Side-chain swaps in a minibinder against a 2'-5' RNA ligase

The target is a 2'-5' RNA ligase from Clostridiaceae.

Target sequence: MKYYLVALFDEESCKSLESLQRGLLRKYKLPRNHISLHIPLETIDNPNLDKLDEVVLKLIKPYKKFKIELTGSAEFNESTNKALNLQIENKGYIKKIHRLFNDMLKLHGFNVRERVDSPLYIPINTPNFKENHKKNNTQPTVFNLRESSQKNILKISKIELWRFQNNKREIPVKSYDLRNY

Starting binder sequence: SREEELRRDIRELEAFYREARRIYERRGGSEELYRRIELFFADALKILLQELENYLFYDEEEEEEQ

This is the structural model for those sequences.
């Protein structure tokens, strides 16, 4: 069974993203999904959940809530289920935490993905947790953010461990709140 | 108390570091991996020690205001 570590936004950032999501879904005529807005961090196959919980708690203990930046671009791939993903700047704490989870979970014997420099993104419609095969002819669609009214800076407030019920709805297995300043 | 929590967190971090180091020494790995492990634990320890110092300093100021 596959489990997923994800970063989740604070309430204000989530509202801003939901507004952007609704506009994009309308523009590209995409169906709504019921999956909460998130950043995928890691995929773990058949973990011992108690051991996983222990390691994740220790890894995140020093970290406080932190910011991420949107690049202002999105990737829309018509050849693969019309996935629409917002691009995130791969820098700062999100880059560090992304790499840390992979390194430390591998060290502790968890079966995690071998991708070293996985892109960071926010799935807008269907989460792209599957990696069947590479698609040629990916044509990213650049969309205009209203820079004066849109926030490019979003705040991460917690990490969660998810599984999916029939790829339609996340089931939070464990939540890890990040500390305030 | 908050001080006791921070001191416990520091002890737990040190134990976590020793466990990670034992695993690395047994399994092996790249020097890059080793360096990233060391940097994580150094950064984590620094953060917790700074929080402990800030708490102790702030708590002393509150006592003087009584």
């Amino acid at each position: 069974m596959k489990y997923y570590l994800v970063a989740l936004f604070d309430e204000e950032s989530c509202k801003s993203l939901e507004s952007l999501q609704r506009g994009l879904l309308r523009k590209y005529k995409l169906p709504r999904n019921h999956i909460s807005l998130h950043i995928p961090l890691e995929t773990i196959d058949n973990p011992n959940l108690d051991k996983l919980d222990e390691v994740v708690l220790k890894l995140i203990k020093p970290y406080k809530k932190f910011k991420i930046e949107l690049t202002g671009s999105a990737e829309f791939n018509e050849s693969t289920n019309k996935a629409l993903n917002l691009q995130i700047e791969n820098k700062g704490y999100i880059k560090k935490i992304h790499r840390l989870f992979n390194d430390m979970l591998k060290l502790h014997g968890f079966n995690v993905r071998e991708r070293v420099d996985s892109p960071l993104y926010i799935p807008i419609n269907t989460p792209n947790f599957k990696e069947n095969h590479k698609k040629n002819n990916t044509q990213p669609t650049v969309f205009n953010l209203r820079e004066s009214s849109q926030k490019n800076i979003l705040k991460i407030s917690k990490i969660e461990l998810w599984r999916f019920q029939n790829n339609k709805r996340e089931i939070p297995v464990k939540s890890y709140d990040l500390r305030n300043y | 108390s908050r001080e006791e929590e921070l001191r416990r967190d520091i002890r737990e971090l040190e134990a976590f570091y020793r466990e990670a180091r034992r695993i690395y020494e047994r399994r092996g790995g790249s020097e890059e991996l080793y360096r990233r492990i060391e940097l994580f634990f150094a950064d984590a320890l620094k953060i917790l020690l700074q929080e402990l110092e800030n708490y102790l300093f702030y708590d002393e100021e509150e006592e003087e205001e009584q």

All structures and outcomes here are computed predictions, and none has been tested experimentally.

1. Swapping I to L at position 23, in the binder's first helix, yields a tighter predicted binder than the starting design. Both side chains rest against target L107 and H108, so the contacts alone do not explain the gain. Leucine branches farther from the backbone and may suit the helix or this patch better. This variant becomes the current lead.

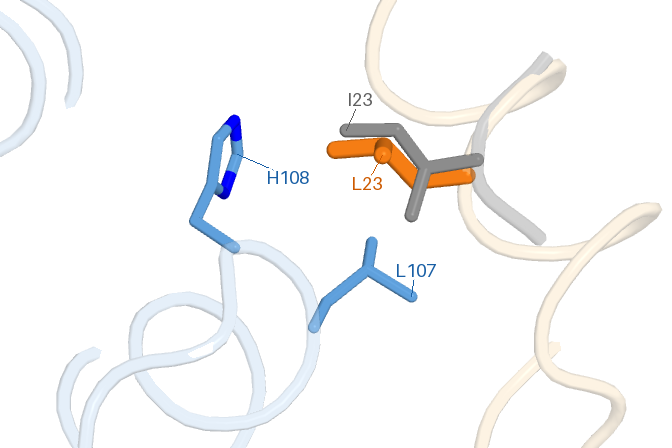
I to L at position 23 beside target L107 and H108, with the old side chain gray, the new one orange and target residues blue. Only one of the repeated predictions is pictured each time, with dashes for its possible hydrogen bonds; a bond that most other predictions lack is treated as absent in the text.

2. Predicted affinity for R to K at position 36, in the second helix, declines from the current lead. Lysine keeps the salt bridge to target D103 but no longer lies against target R99. That packing may be worth more than relief from the neighboring positive charge, even with binder I37 now meeting target L107. R36 stays.

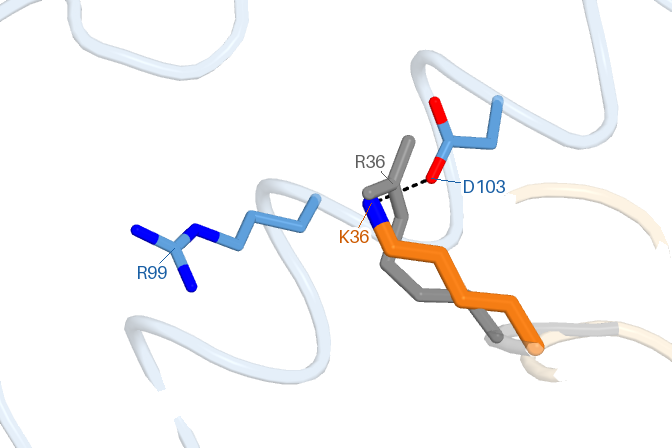
R to K at position 36, with target R99 and D103.

3. The variant with A to L at position 44, in the second helix, is predicted to bind far worse than the current lead. Alanine sits against target P62, while leucine reaches Y63 too, and binder E12, I37 and L48 also gain contacts. Added contacts do not account for a loss, though the bulkier side chain may disturb how closely the helix seats. A44 stays.

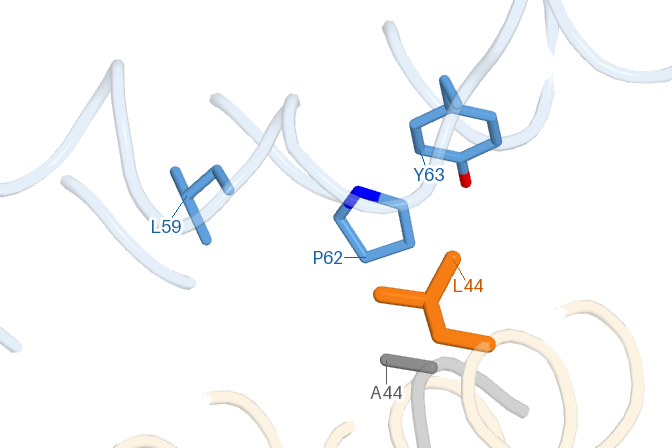
A to L at position 44, with target L59, P62 and Y63.

4. Modelling L to S at position 23 together with R to Y at position 36 places the variant below the current lead. Serine still touches target L107 and hydrogen bonds to its backbone, but loses H108. Tyrosine lies against target R99 but cannot form the D103 salt bridge. Binder E12, Y17 and E32 gain contacts, while F40 and F41 lose some. Either swap could be responsible, and neither is kept.

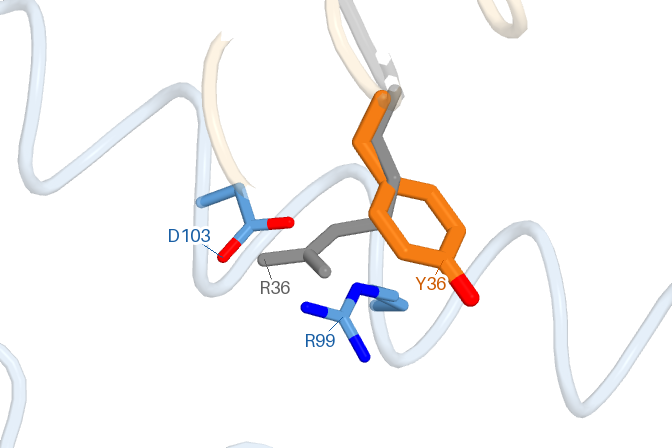
R to Y at position 36, with target R99 and D103.

5. Swapping Q to N at position 66, the binder's last residue, yields predicted binding equivalent to the current lead. Neither amide makes lasting contact with the target, so shortening the side chain probably matters little. The swap is not kept.

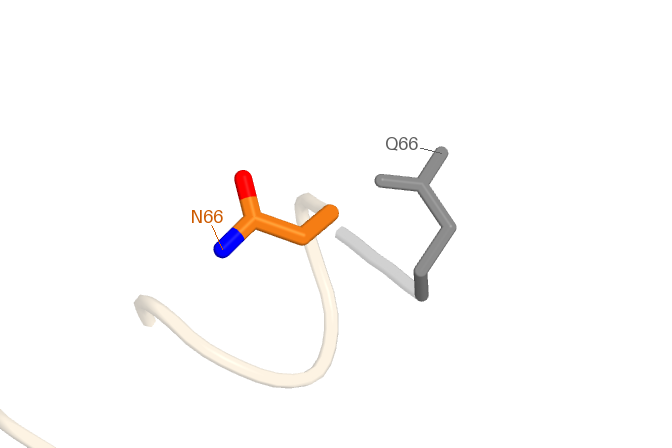
Q to N at position 66, with the old binder overlaid on the new pose and no target residue near enough to draw.

6. Predicted affinity for Y to F at position 24 plus F to E at position 40 shows no departure from the current lead. Position 24, in the first helix, only grazes target L107 with either ring. In the second helix, F40 contacts target L59, P62 and L100, of which glutamate retains only L100. Binder F41 leaves target M104, but new contacts from binder E12, Y17 and I47 may compensate. The phenyl ring at 40 seems dispensable in this pairing. Neither swap is kept.

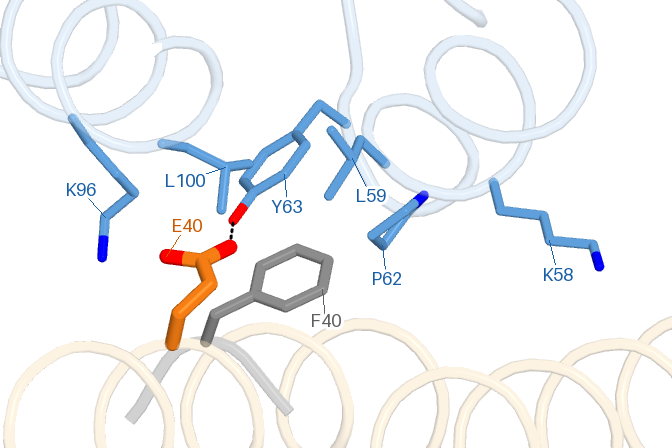
F to E at position 40, with target K58, L59, P62, Y63, K96 and L100.

7. The variant with R to K at position 27 and F to H at position 40 looks, in prediction, like a far better binder than the current lead. In the first helix, R27 hydrogen bonds to the backbone of target L107, and lysine reaches that of K106 as well. Histidine gives up target L59 and P62, keeps L100, and settles against R99, D103 and M104, with a hydrogen bond to D103. A ring that both packs and hydrogen bonds plausibly suits this partly charged, partly nonpolar surface. Among other shifts, binder Y17 replaces F16 and F41 against target M104, and binder E12 pairs with target K61. The two swaps cannot be credited separately, and both enter the current lead.

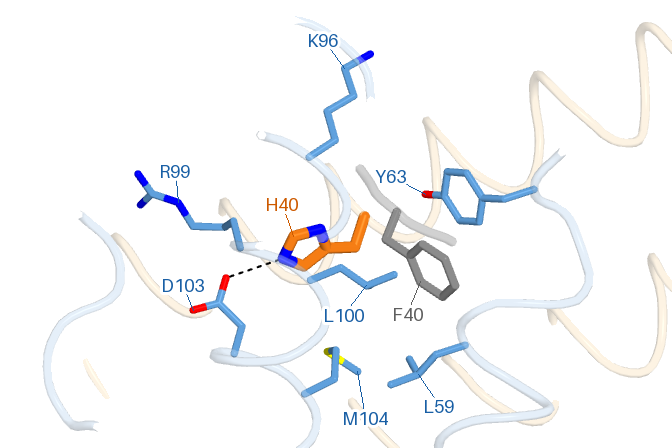
F to H at position 40, with target residues including R99, L100, D103 and M104.

8. Modelling D to E at position 43, in the second helix, places the variant level with the current lead. Both acids lie against target K96 and form a salt bridge with it. The longer glutamate also touches target Y63 and Y93 and hydrogen bonds to Y93, without evident benefit. The shared charge pair may be what counts. D43 stays.

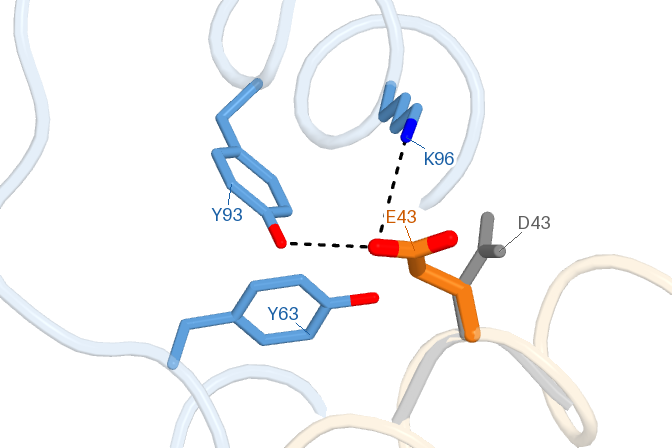
D to E at position 43, with target Y63, Y93 and K96.

9. Swapping G to V at position 29, in the loop between the binder's helices, yields a looser predicted binder. Neither residue holds a contact with the target, although binder D9 loses its salt bridge to target R179. Glycine allows backbone angles that valine resists, so the cost may come from a strained turn. G29 stays.

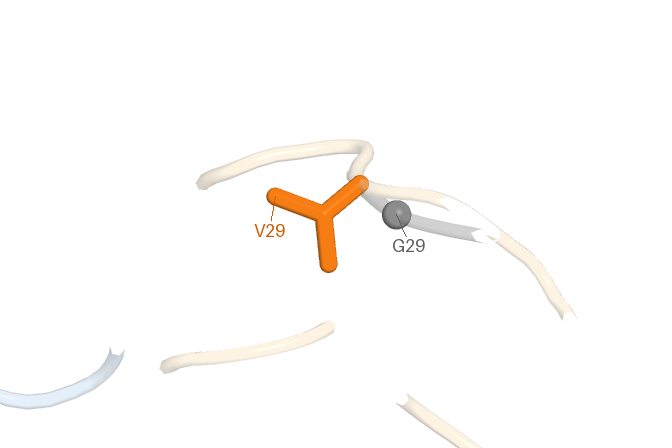
G to V at position 29, with no target residue near enough to draw.

10. Predicted affinity for R to H at position 2, at the start of the first helix, matches the current lead. Neither side chain engages the target consistently, which probably explains the indifference. R2 stays.

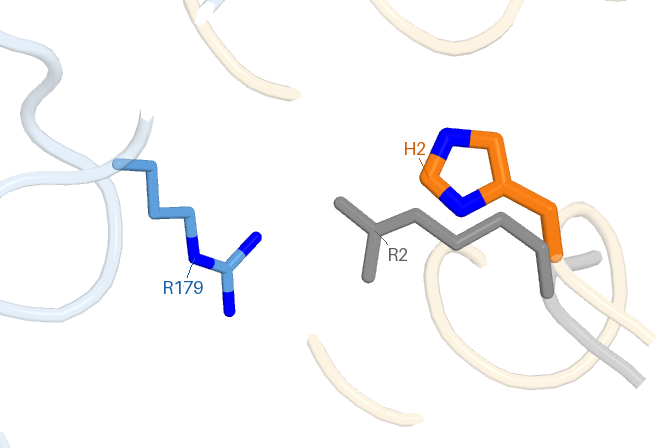
R to H at position 2, with target R179.

11. The variant combining R to H at position 2 with D to E at position 43 is predicted to bind neither better nor worse than the current lead. Position 2 remains unengaged. E43 again keeps target K96 and adds Y63 and Y93, while binder E51 loses its salt bridge to target R179. The swaps are neutral together as they are apart, and neither is kept.

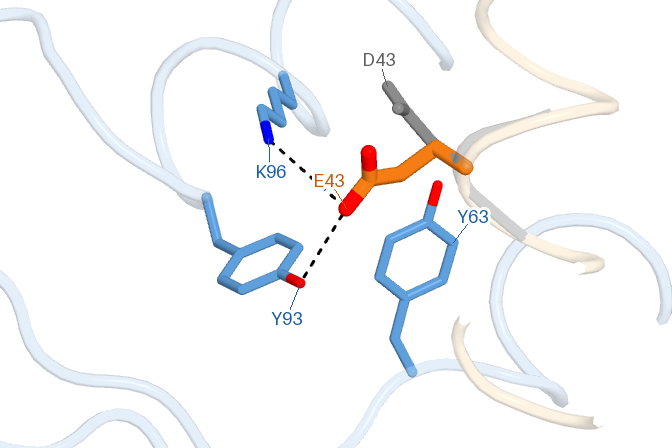
D to E at position 43, beside target Y63, Y93 and K96.

12. Modelling Y to K at position 55, in the second helix, places the variant level with the current lead. Trading a ring for a positive charge is a large chemical change, presumably tolerated because neither residue has a stable partner on the target. Y55 stays.

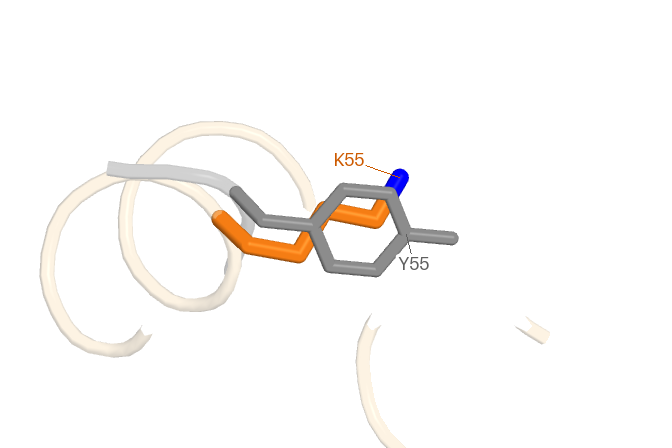
Y to K at position 55, with no target residue near enough to draw.

13. Swapping R to H at position 2 and E to P at position 64 yields predicted binding equivalent to the current lead. Position 2 again makes no lasting contact. At the far end of the second helix, proline touches target Y181 where glutamate has no regular partner. Proline usually disrupts helices, but may cost little so near the terminus. Neither swap is kept.

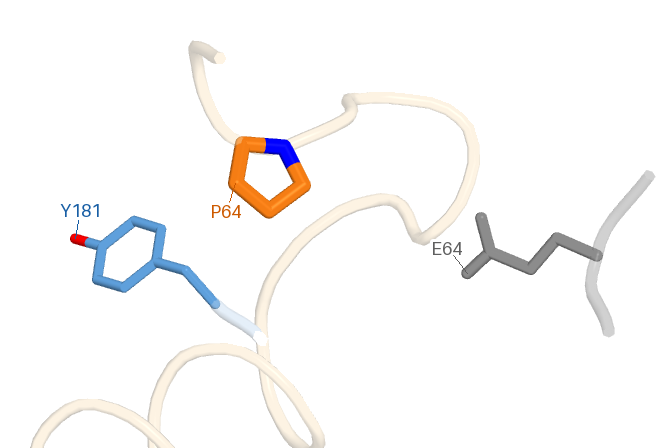
E to P at position 64, with target Y181 and the old binder overlaid on the new pose.

14. Predicted affinity for Q to N at position 66, now in the binder carrying K27 and H40, shows no departure from the current lead. As before, neither terminal residue settles against the target. Q66 stays.

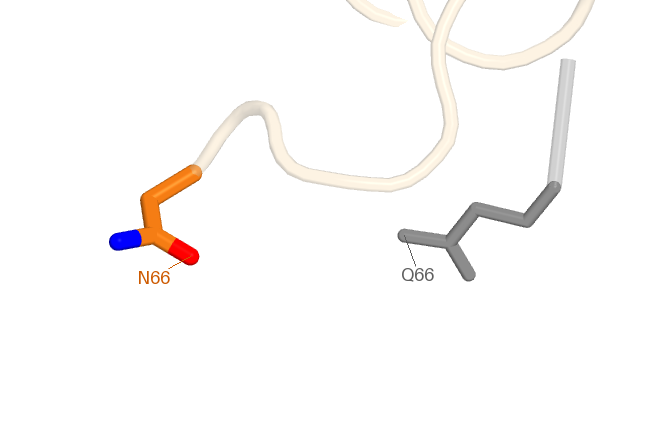
Q to N at position 66, with the old binder overlaid on the new pose and no target residue within drawing range.

15. The variant with F to H at position 16 and I to K at position 47 is predicted to bind worse than the current lead. In the first helix, H16 keeps target K58 and L59 but loses H108. In the second, K47 trades packing against target Y63 for packing and a hydrogen bond with Y93. Among other shifts, binder K27 loses its hydrogen bond to the backbone of target L107. Making two nonpolar contact residues polar may be the cost, but their effects are not separated. Neither swap is kept.

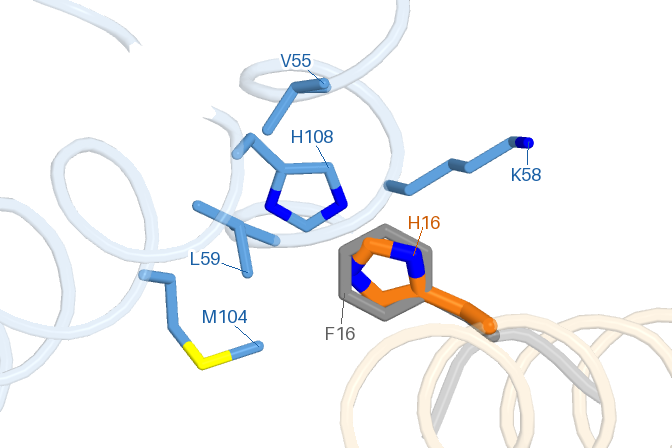
F to H at position 16, with target V55, K58, L59, M104 and H108.

The best design is variant 7, carrying I to L at position 23, R to K at position 27 and F to H at position 40. It is predicted to bind far better than the start, with a confidently modelled interface.

Final binder sequence: SREEELRRDIRELEAFYREARRLYERKGGSEELYRRIELHFADALKILLQELENYLFYDEEEEEEQ

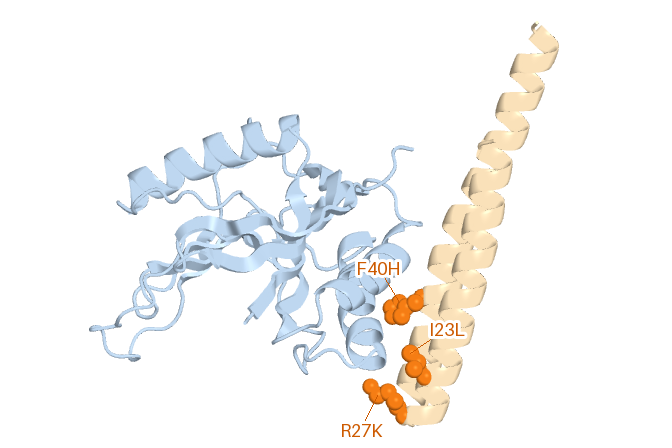
The whole final complex, with the target pale blue, the binder pale orange and the side chains changed from the start as orange spheres.

Against this target, the predictions favor two helices that combine nonpolar packing with well-placed polar groups. On the first, they favor leucine at 23 against target L107 and H108, with F16 covering target K58, L59 and H108 and Y17 meeting target M104. On the second, they favor arginine at 36, which reaches both target R99 and D103, and a small residue at 44 against target P62, with nonpolar I47 and L48 against target Y63 and P62. The largest gain comes from a pair: lysine at 27, bonding to the target backbone at K106 and L107, and histidine at 40, bonding to target D103. Binder acids D9, E12, D43 and E51 complement target K61, K96 and R179.

The predictions disfavor leucine's bulk at 44, lysine at 36 and valine in place of the loop glycine at 29. They also disfavor serine at 23 paired with tyrosine at 36, and histidine at 16 paired with lysine at 47. The swaps tried at 2, 43, 55, 64 and 66 make little difference, and extra contacts alone do not ensure tighter predicted binding.